Biochemist: Which surface of the target does this minibinder cover? Here are the sequences.

The target, a head-tail joining protein: MSLQARLDEAEHAYHQIQTGTMAVSIQKGDRRVEYNRANVHELRAYIDDLKMQLGITNVRRRRPAGVGF

The starting binder: SSEYLRREFEEILRYLKSKGLSDEKLRKIEEIFDSFGDEFKEVILRVLEKQREKGKPAETLYNFVVLAAEDAEIMDDEEFLEHLKSLEKVVEAQ

The predicted pose of the binder on its target:
Amino acid sequence: MSLQARLDEAEHAYHQIQTGTMAVSIQKGDRRVEYNRANVHELRAYIDDLKMQLGITNVRRRRPAGVGF
Amino acid sequence: SSEYLRREFEEILRYLKSKGLSDEKLRKIEEIFDSFGDEFKEVILRVLEKQREKGKPAETLYNFVVLAAEDAEIMDDEEFLEHLKSLEKVVEAQ
């Protein structure tokens, strides 16, 4: 499964959770991993990692308000 | 901020309260909403209104707002605006 295909699957799952689907699963290697509201931060981290590997976005966090560096 | 955006958001708050969302959670999403500029407020409201029209549980609307605040911390403004527009289309299709 290509990196782009993995990103597409993961982003679709994230959109579904954010708009009310209770649980979604995605394929990671030989395993399916289930995501829900309780572990959605792991899915978001996975998406950011895929984007970084593909070189399609800057995944560094924005500075919090009032912090220069 | 325009009076229109505030008025529309207050209708969402009344709806969420009527569906049992706690006062603590209502205050949290109000704080988040107020932190955004008007262009983002507009799209966030469209997503909230569509979710209400689809009959989504109050916790679903709350969850969307909380996650949107977190998304704003890691996306630039262009990415975040496009992300919100994509969510609007996803809800429309549901």

Structural biologist: A largely polar patch spanning two helices and adjoining loops, which the binder meets mainly with its fourth and fifth helices. All structures and outcomes here are computed, and none is confirmed by experiment.

Biochemist: Take binder leucine 87 to methionine. Is that an upgrade or a downgrade?

Structural biologist: Leu87, in the fifth helix, rests against the target's His15, Gln18 and Thr19. The mutant is a predicted downgrade. It has no reliable placement on the target, but a longer, more flexible side chain may fit this spot less well.

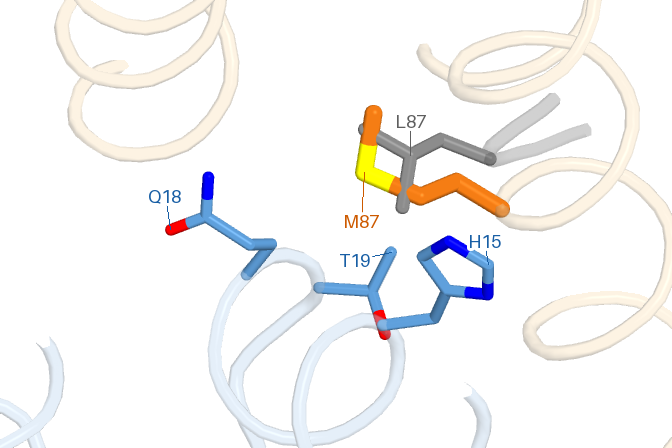
Leucine 87 to methionine, with the old side chain gray, the new one orange, and target His15, Gln18 and Thr19 blue. In every panel, a dashed line is a polar contact in that particular model; only those that persist from model to model count as bonds in the text.

Biochemist: Does leucine 87 to serine disrupt association?

Structural biologist: The same packing is at stake, and yes, predicted association suffers. The binding geometry is again uncertain. With both a small polar residue and a flexible nonpolar one falling short, leucine's branched shape probably matters.

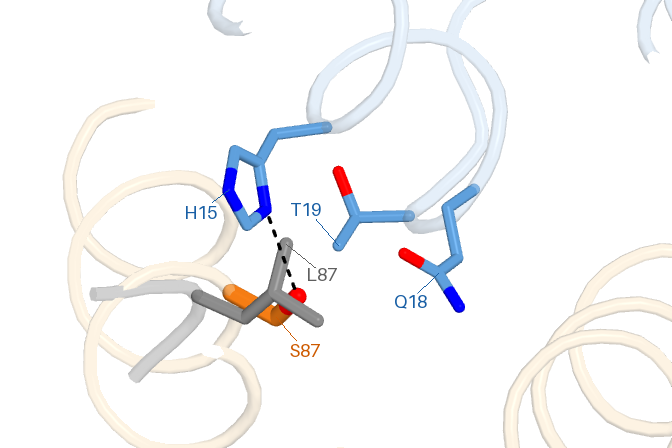
Leucine 87 to serine, beside target His15, Gln18 and Thr19.

Biochemist: How does histidine 83 to leucine affect the favourability of binding?

Structural biologist: His83, in the same helix, lies against target Tyr14 and hydrogen-bonds to target Gln18. Computed favourability goes down. The new contacts can't be trusted, but leucine cannot make that hydrogen bond, which may explain the loss.

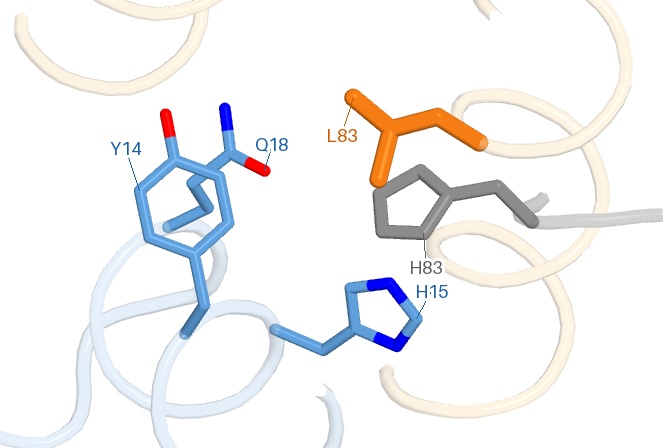
Histidine 83 to leucine, near target Tyr14, His15 and Gln18.

Biochemist: Does glutamate 70 to tyrosine outperform the incumbent, our best design so far?

Structural biologist: Glu70, in the fourth helix, hydrogen-bonds to target His41 and leans on target Arg44, forming a salt bridge. The mutant is predicted to underperform, so the starting design stays. No dependable complex emerges; removing the charge that paired with arginine is a plausible cause.

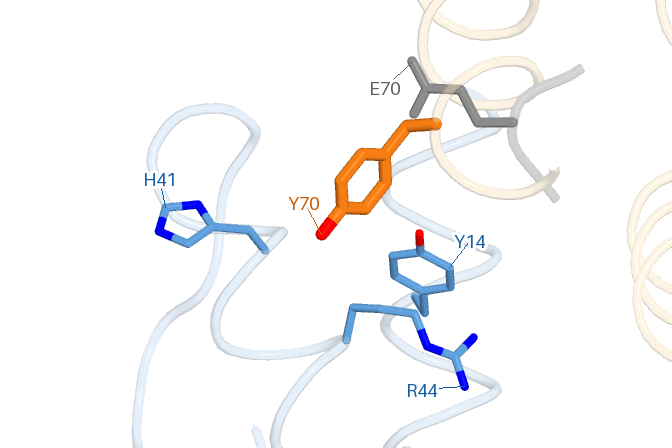
Glutamate 70 to tyrosine, near target Tyr14, His41 and Arg44.

Biochemist: Are phenylalanine 9 to leucine and leucine 67 to phenylalanine, together, likely to make the binder stickier?

Structural biologist: Phe9, in the first helix, has no consistent target contact, while Leu67, in the fourth, sits against target Gln18. Yes, it is predicted to be stickier and becomes the incumbent. Phe67 reaches target Gln18 and Arg37, and the binder shifts, drawing its Phe64 off Gln18 and its Glu70 off target Arg44. A flat ring may suit those planar side-chain ends, but this pair alone can't assign credit.

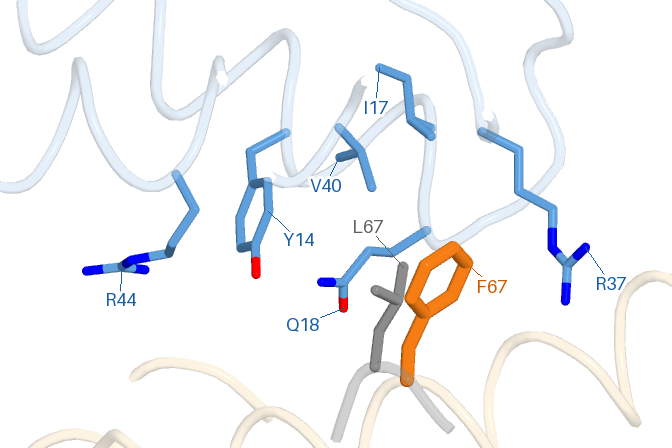
Leucine 67 to phenylalanine, among target Tyr14, Ile17, Gln18, Arg37, Val40 and Arg44.

Biochemist: Is the leucine 21 to methionine mutant worse than that incumbent?

Structural biologist: Leu21 lies in a binder loop with no lasting hold on the target. No, predicted binding is comparable, and the mutation isn't kept. Methionine makes no regular contact either, presumably why little changes.

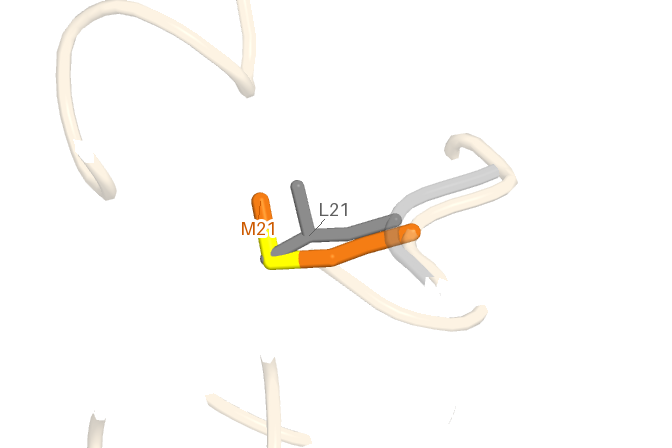
Leucine 21 to methionine, with the old binder laid onto the new pose and no target residue close enough to draw.

Biochemist: Serine 86 to tyrosine with valine 90 to leucine: upgrade or downgrade?

Structural biologist: Both face target His15 from the fifth helix, Ser86 grazing it and Val90 nestling against it. It is a large predicted downgrade, with no convincing bound arrangement. The added bulk may crowd His15, though either mutation could be responsible.

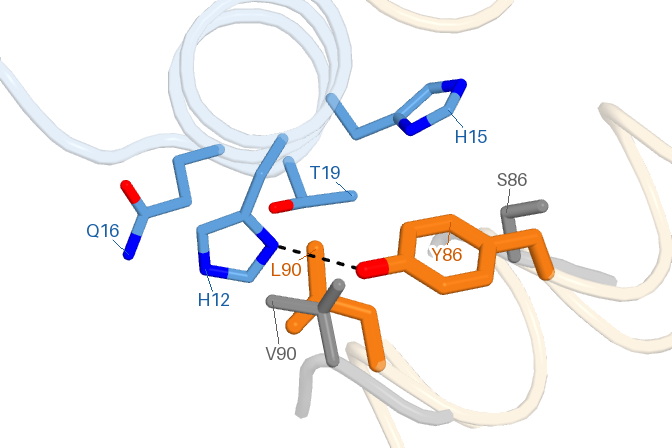
Serine 86 to tyrosine and valine 90 to leucine, near target His12, His15, Gln16 and Thr19.

Biochemist: Does threonine 60 to glutamate with glutamine 94 to methionine disrupt association?

Structural biologist: Thr60, in the fourth helix, brushes target Thr19 and Gly20, and the binder's terminal Gln94 hydrogen-bonds to Thr19. Yes, modelled association is severely disrupted, and the binder's position becomes unclear. A charge close to the target's loop, the lost hydrogen bond, or both could be the cause.

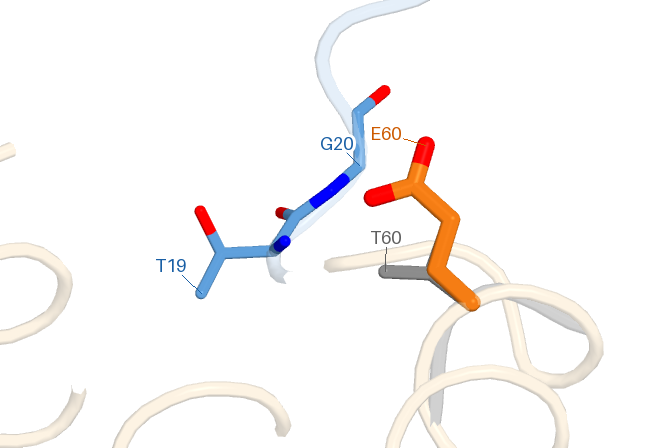
Threonine 60 to glutamate, laid onto the earlier pose beside target Thr19 and Gly20.

Biochemist: What does aspartate 76 to isoleucine do to the favourability of binding?

Structural biologist: Asp76, in a binder loop, only just reaches target Arg60. Predicted favourability drops sharply, with no trustworthy complex. So faint a contact doesn't explain that; perhaps aspartate supports the turn between the interface helices, or its charge complements nearby target arginines.

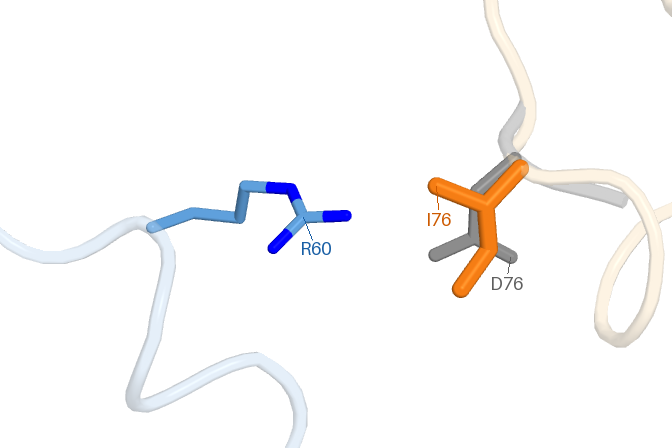
Aspartate 76 to isoleucine, laid onto the earlier pose beside target Arg60.

Biochemist: Would you say glutamine 94 to phenylalanine outperforms the incumbent?

Structural biologist: That replaces the amide hydrogen-bonded to target Thr19. No, it is predicted to underperform by a wide margin. Its placement is unresolved, but the ring lacks glutamine's donor and acceptor, suggesting this position needs a polar group.

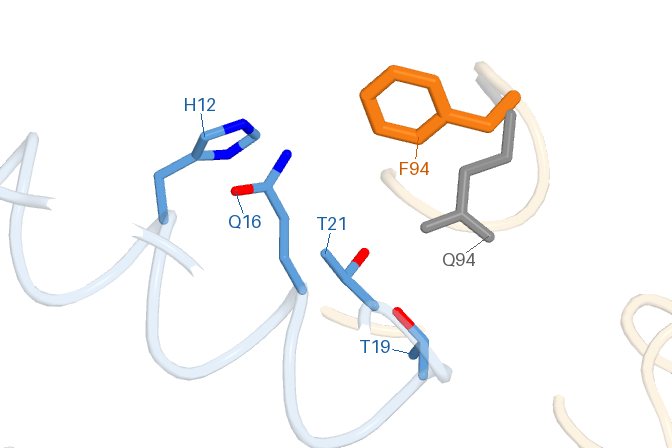
Glutamine 94 to phenylalanine, laid onto the earlier pose near target His12, Gln16, Thr19 and Thr21.

Biochemist: Is valine 90 to threonine likely to make the binder stickier?

Structural biologist: Val90 rests on target His15. Yes, this mutant is expected to be stickier, and it becomes the incumbent. Thr90 touches both His15 and target Gln16, and binder Gln94 gains a hydrogen bond to Gln16. Threonine keeps valine's branched shape while introducing a hydroxyl, which probably suits these polar neighbours.

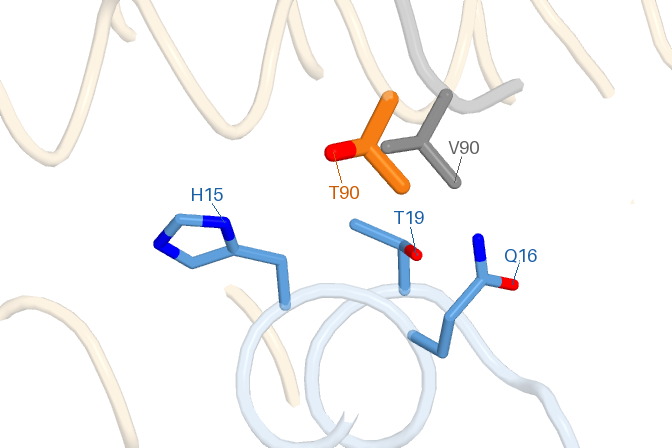
Valine 90 to threonine, beside target His15, Gln16 and Thr19.

Biochemist: Is binding worse with glutamate 70 to aspartate plus aspartate 71 to tyrosine?

Structural biologist: In the fourth helix, Glu70 now has no regular target partner, whereas Asp71 lies against target Tyr14 and hydrogen-bonds to it and to target Gln18. Yes, predicted binding is far worse, with no clear docking. Replacing Asp71's compact carboxylate with a bulky ring seems the likelier cause, though the mutations aren't separated.

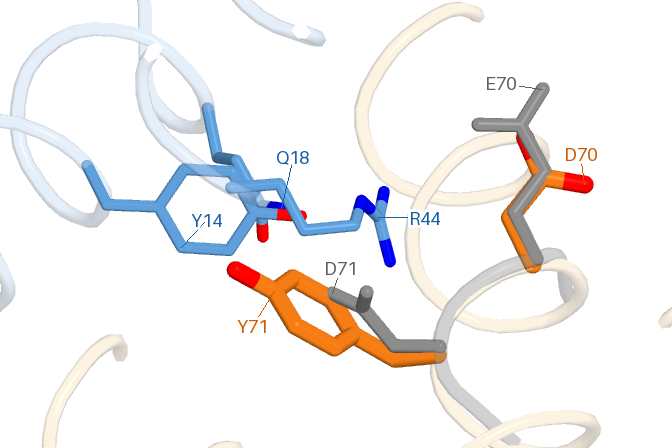
Glutamate 70 to aspartate and aspartate 71 to tyrosine, laid onto the earlier pose near target Tyr14, Gln18 and Arg44.

Biochemist: Is the reversal, phenylalanine 67 to leucine, an upgrade or a downgrade?

Structural biologist: In the incumbent, Phe67 presses against target Gln18. This is a large predicted downgrade. Leucine still meets Gln18, as binder Phe64 and Leu87 now do, and binder Ser86 hydrogen-bonds to target His15. However, binder Thr90 and Gln94 let go of target Gln16. Since binder Leu9 stays, this isolates a benefit from Phe67, whose ring may set how the whole binder sits.

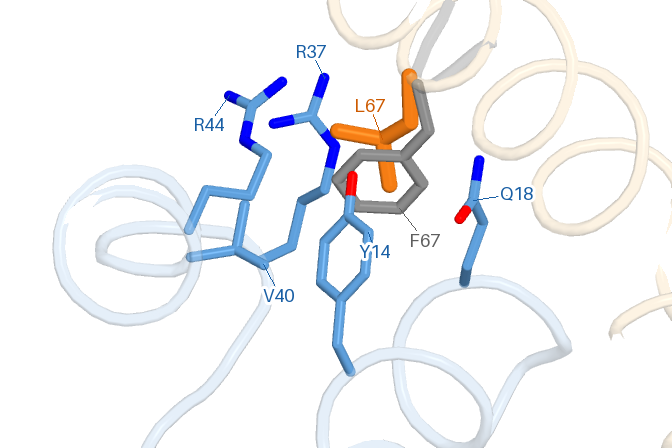
Phenylalanine 67 to leucine, with the old binder laid onto the new pose near target Tyr14, Gln18, Arg37, Val40 and Arg44.

Biochemist: Does asparagine 63 to alanine with isoleucine 74 to tryptophan disrupt association?

Structural biologist: Both are in the fourth helix, Asn63 against target Arg37 and Ile74 against target Arg44. Yes, predicted association is greatly weakened. Ala63 merely skims Arg37, and Trp74 lies against target Arg60 instead of Arg44. Loosening either original contact could account for it.

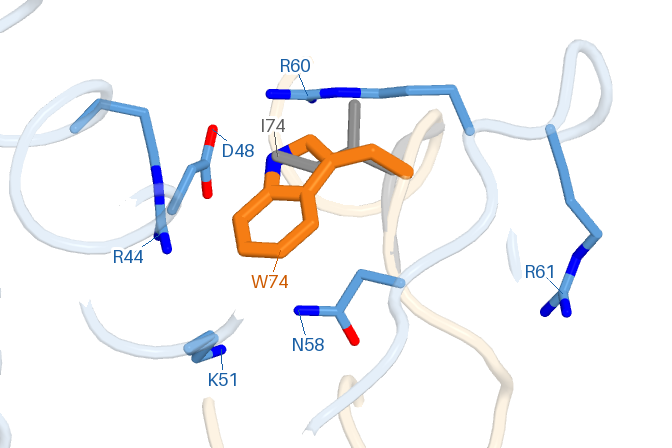
Isoleucine 74 to tryptophan, with the old binder laid onto the new pose near target Arg44, Asp48, Lys51 and Arg60.

Biochemist: How does favourability respond to phenylalanine 64 to tyrosine with glutamine 94 to glutamate?

Structural biologist: Phe64, in the fourth helix, grazes target Gln18, while Gln94 hydrogen-bonds to target Gln16 and Thr19. Computed favourability falls steeply. Tyr64 remains marginal, and Glu94 keeps only a faint touch on Thr19. I suspect the loss of glutamine's hydrogen-bond donor, but the tyrosine may contribute.

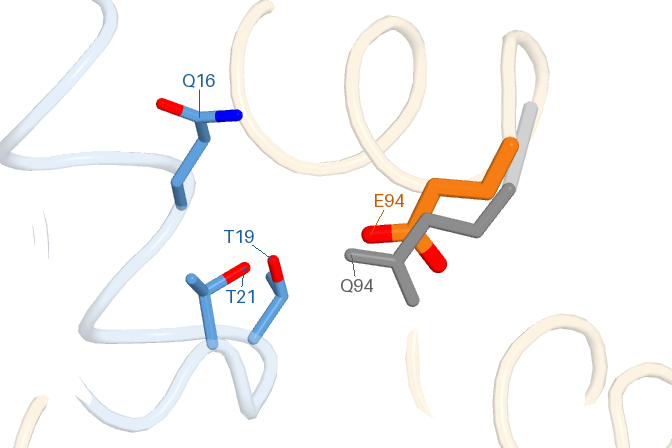
Glutamine 94 to glutamate, near target Gln16, Thr19 and Thr21.

Biochemist: Does glutamine 94 to methionine, on its own, outperform the incumbent?

Structural biologist: It replaces the same partner of target Gln16 and Thr19. No, it underperforms in the prediction. Met94 settles against Thr19 without hydrogen bonding, and Lys56, in a binder loop, loses its bond to that threonine's backbone. Similar length apparently can't substitute for the amide.

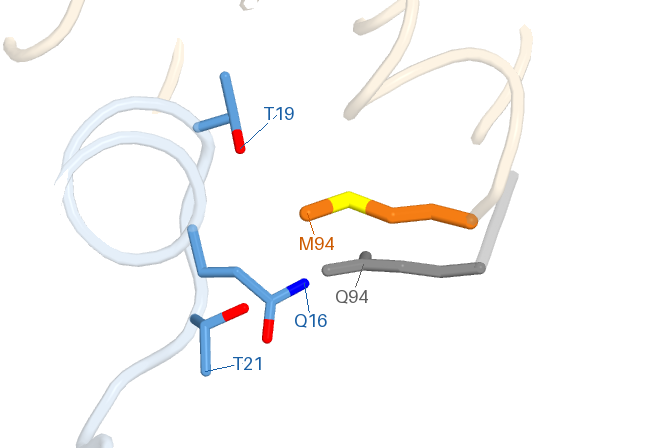
Glutamine 94 to methionine, near target Gln16, Thr19 and Thr21.

Biochemist: Is serine 86 to glycine likely to make the binder stickier?

Structural biologist: Ser86 only brushes target His15. Yes, the mutant is predicted to be stickier and becomes the incumbent. Gly86 scarcely meets His15 either, but the binder shifts, and its Glu79 gains a salt bridge to target Arg44 while nearing the like-charged target Asp48. The local contact doesn't explain the gain; removing the side chain may let the fifth helix reseat.

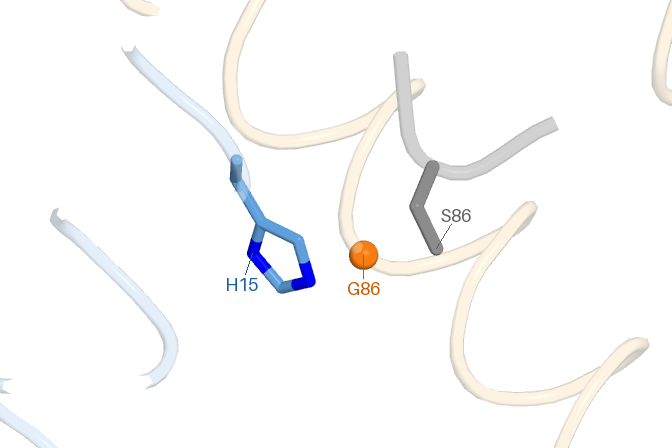
Serine 86 to glycine, beside target His15.

Biochemist: Which design comes out best overall?

Structural biologist: The one carrying phenylalanine 9 to leucine, leucine 67 to phenylalanine, serine 86 to glycine and valine 90 to threonine. Its predicted binding is far better than the starting design's, and its interface is modelled with confidence.

Its sequence is: SSEYLRRELEEILRYLKSKGLSDEKLRKIEEIFDSFGDEFKEVILRVLEKQREKGKPAETLYNFVVFAAEDAEIMDDEEFLEHLKGLEKTVEAQ

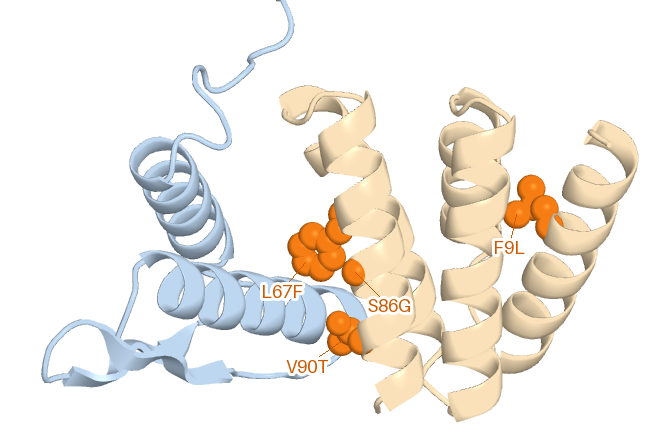
The final complex, with the target pale blue, the binder pale orange and the side chains that differ from the start as orange spheres.

Biochemist: So what does this target want from a binder?

Structural biologist: The predictions favour close packing and hydrogen bonds along the target helix from Tyr14 to Thr19. Binder Asp71 and His83 offer polar groups to target Tyr14 and Gln18, with an aromatic ring at binder position 67 against Gln18. The binder's branched, nonpolar Leu87 and Val91 cover target Thr19, its small polar Thr90 meets target His15 and Gln16, and its Gln94 amide links Gln16 and Thr19. Glycine is preferred at binder position 86.

Around that centre, binder Lys56 bonds to the backbone of target Thr19, binder Asn63 bonds to target Arg37, binder Ile74 rests on target Arg44, and binder Glu79 pairs with target Arg44 and Lys51, although no mutant isolates these contributions.

The predictions disfavour the replacements tried at binder His83, Leu87 and Gln94, leucine at 67, isoleucine at 76 and, in the starting design, tyrosine at 70. Paired mutations warn more tentatively against charge at binder position 60 and extra bulk at 71, 74, 86 or 90.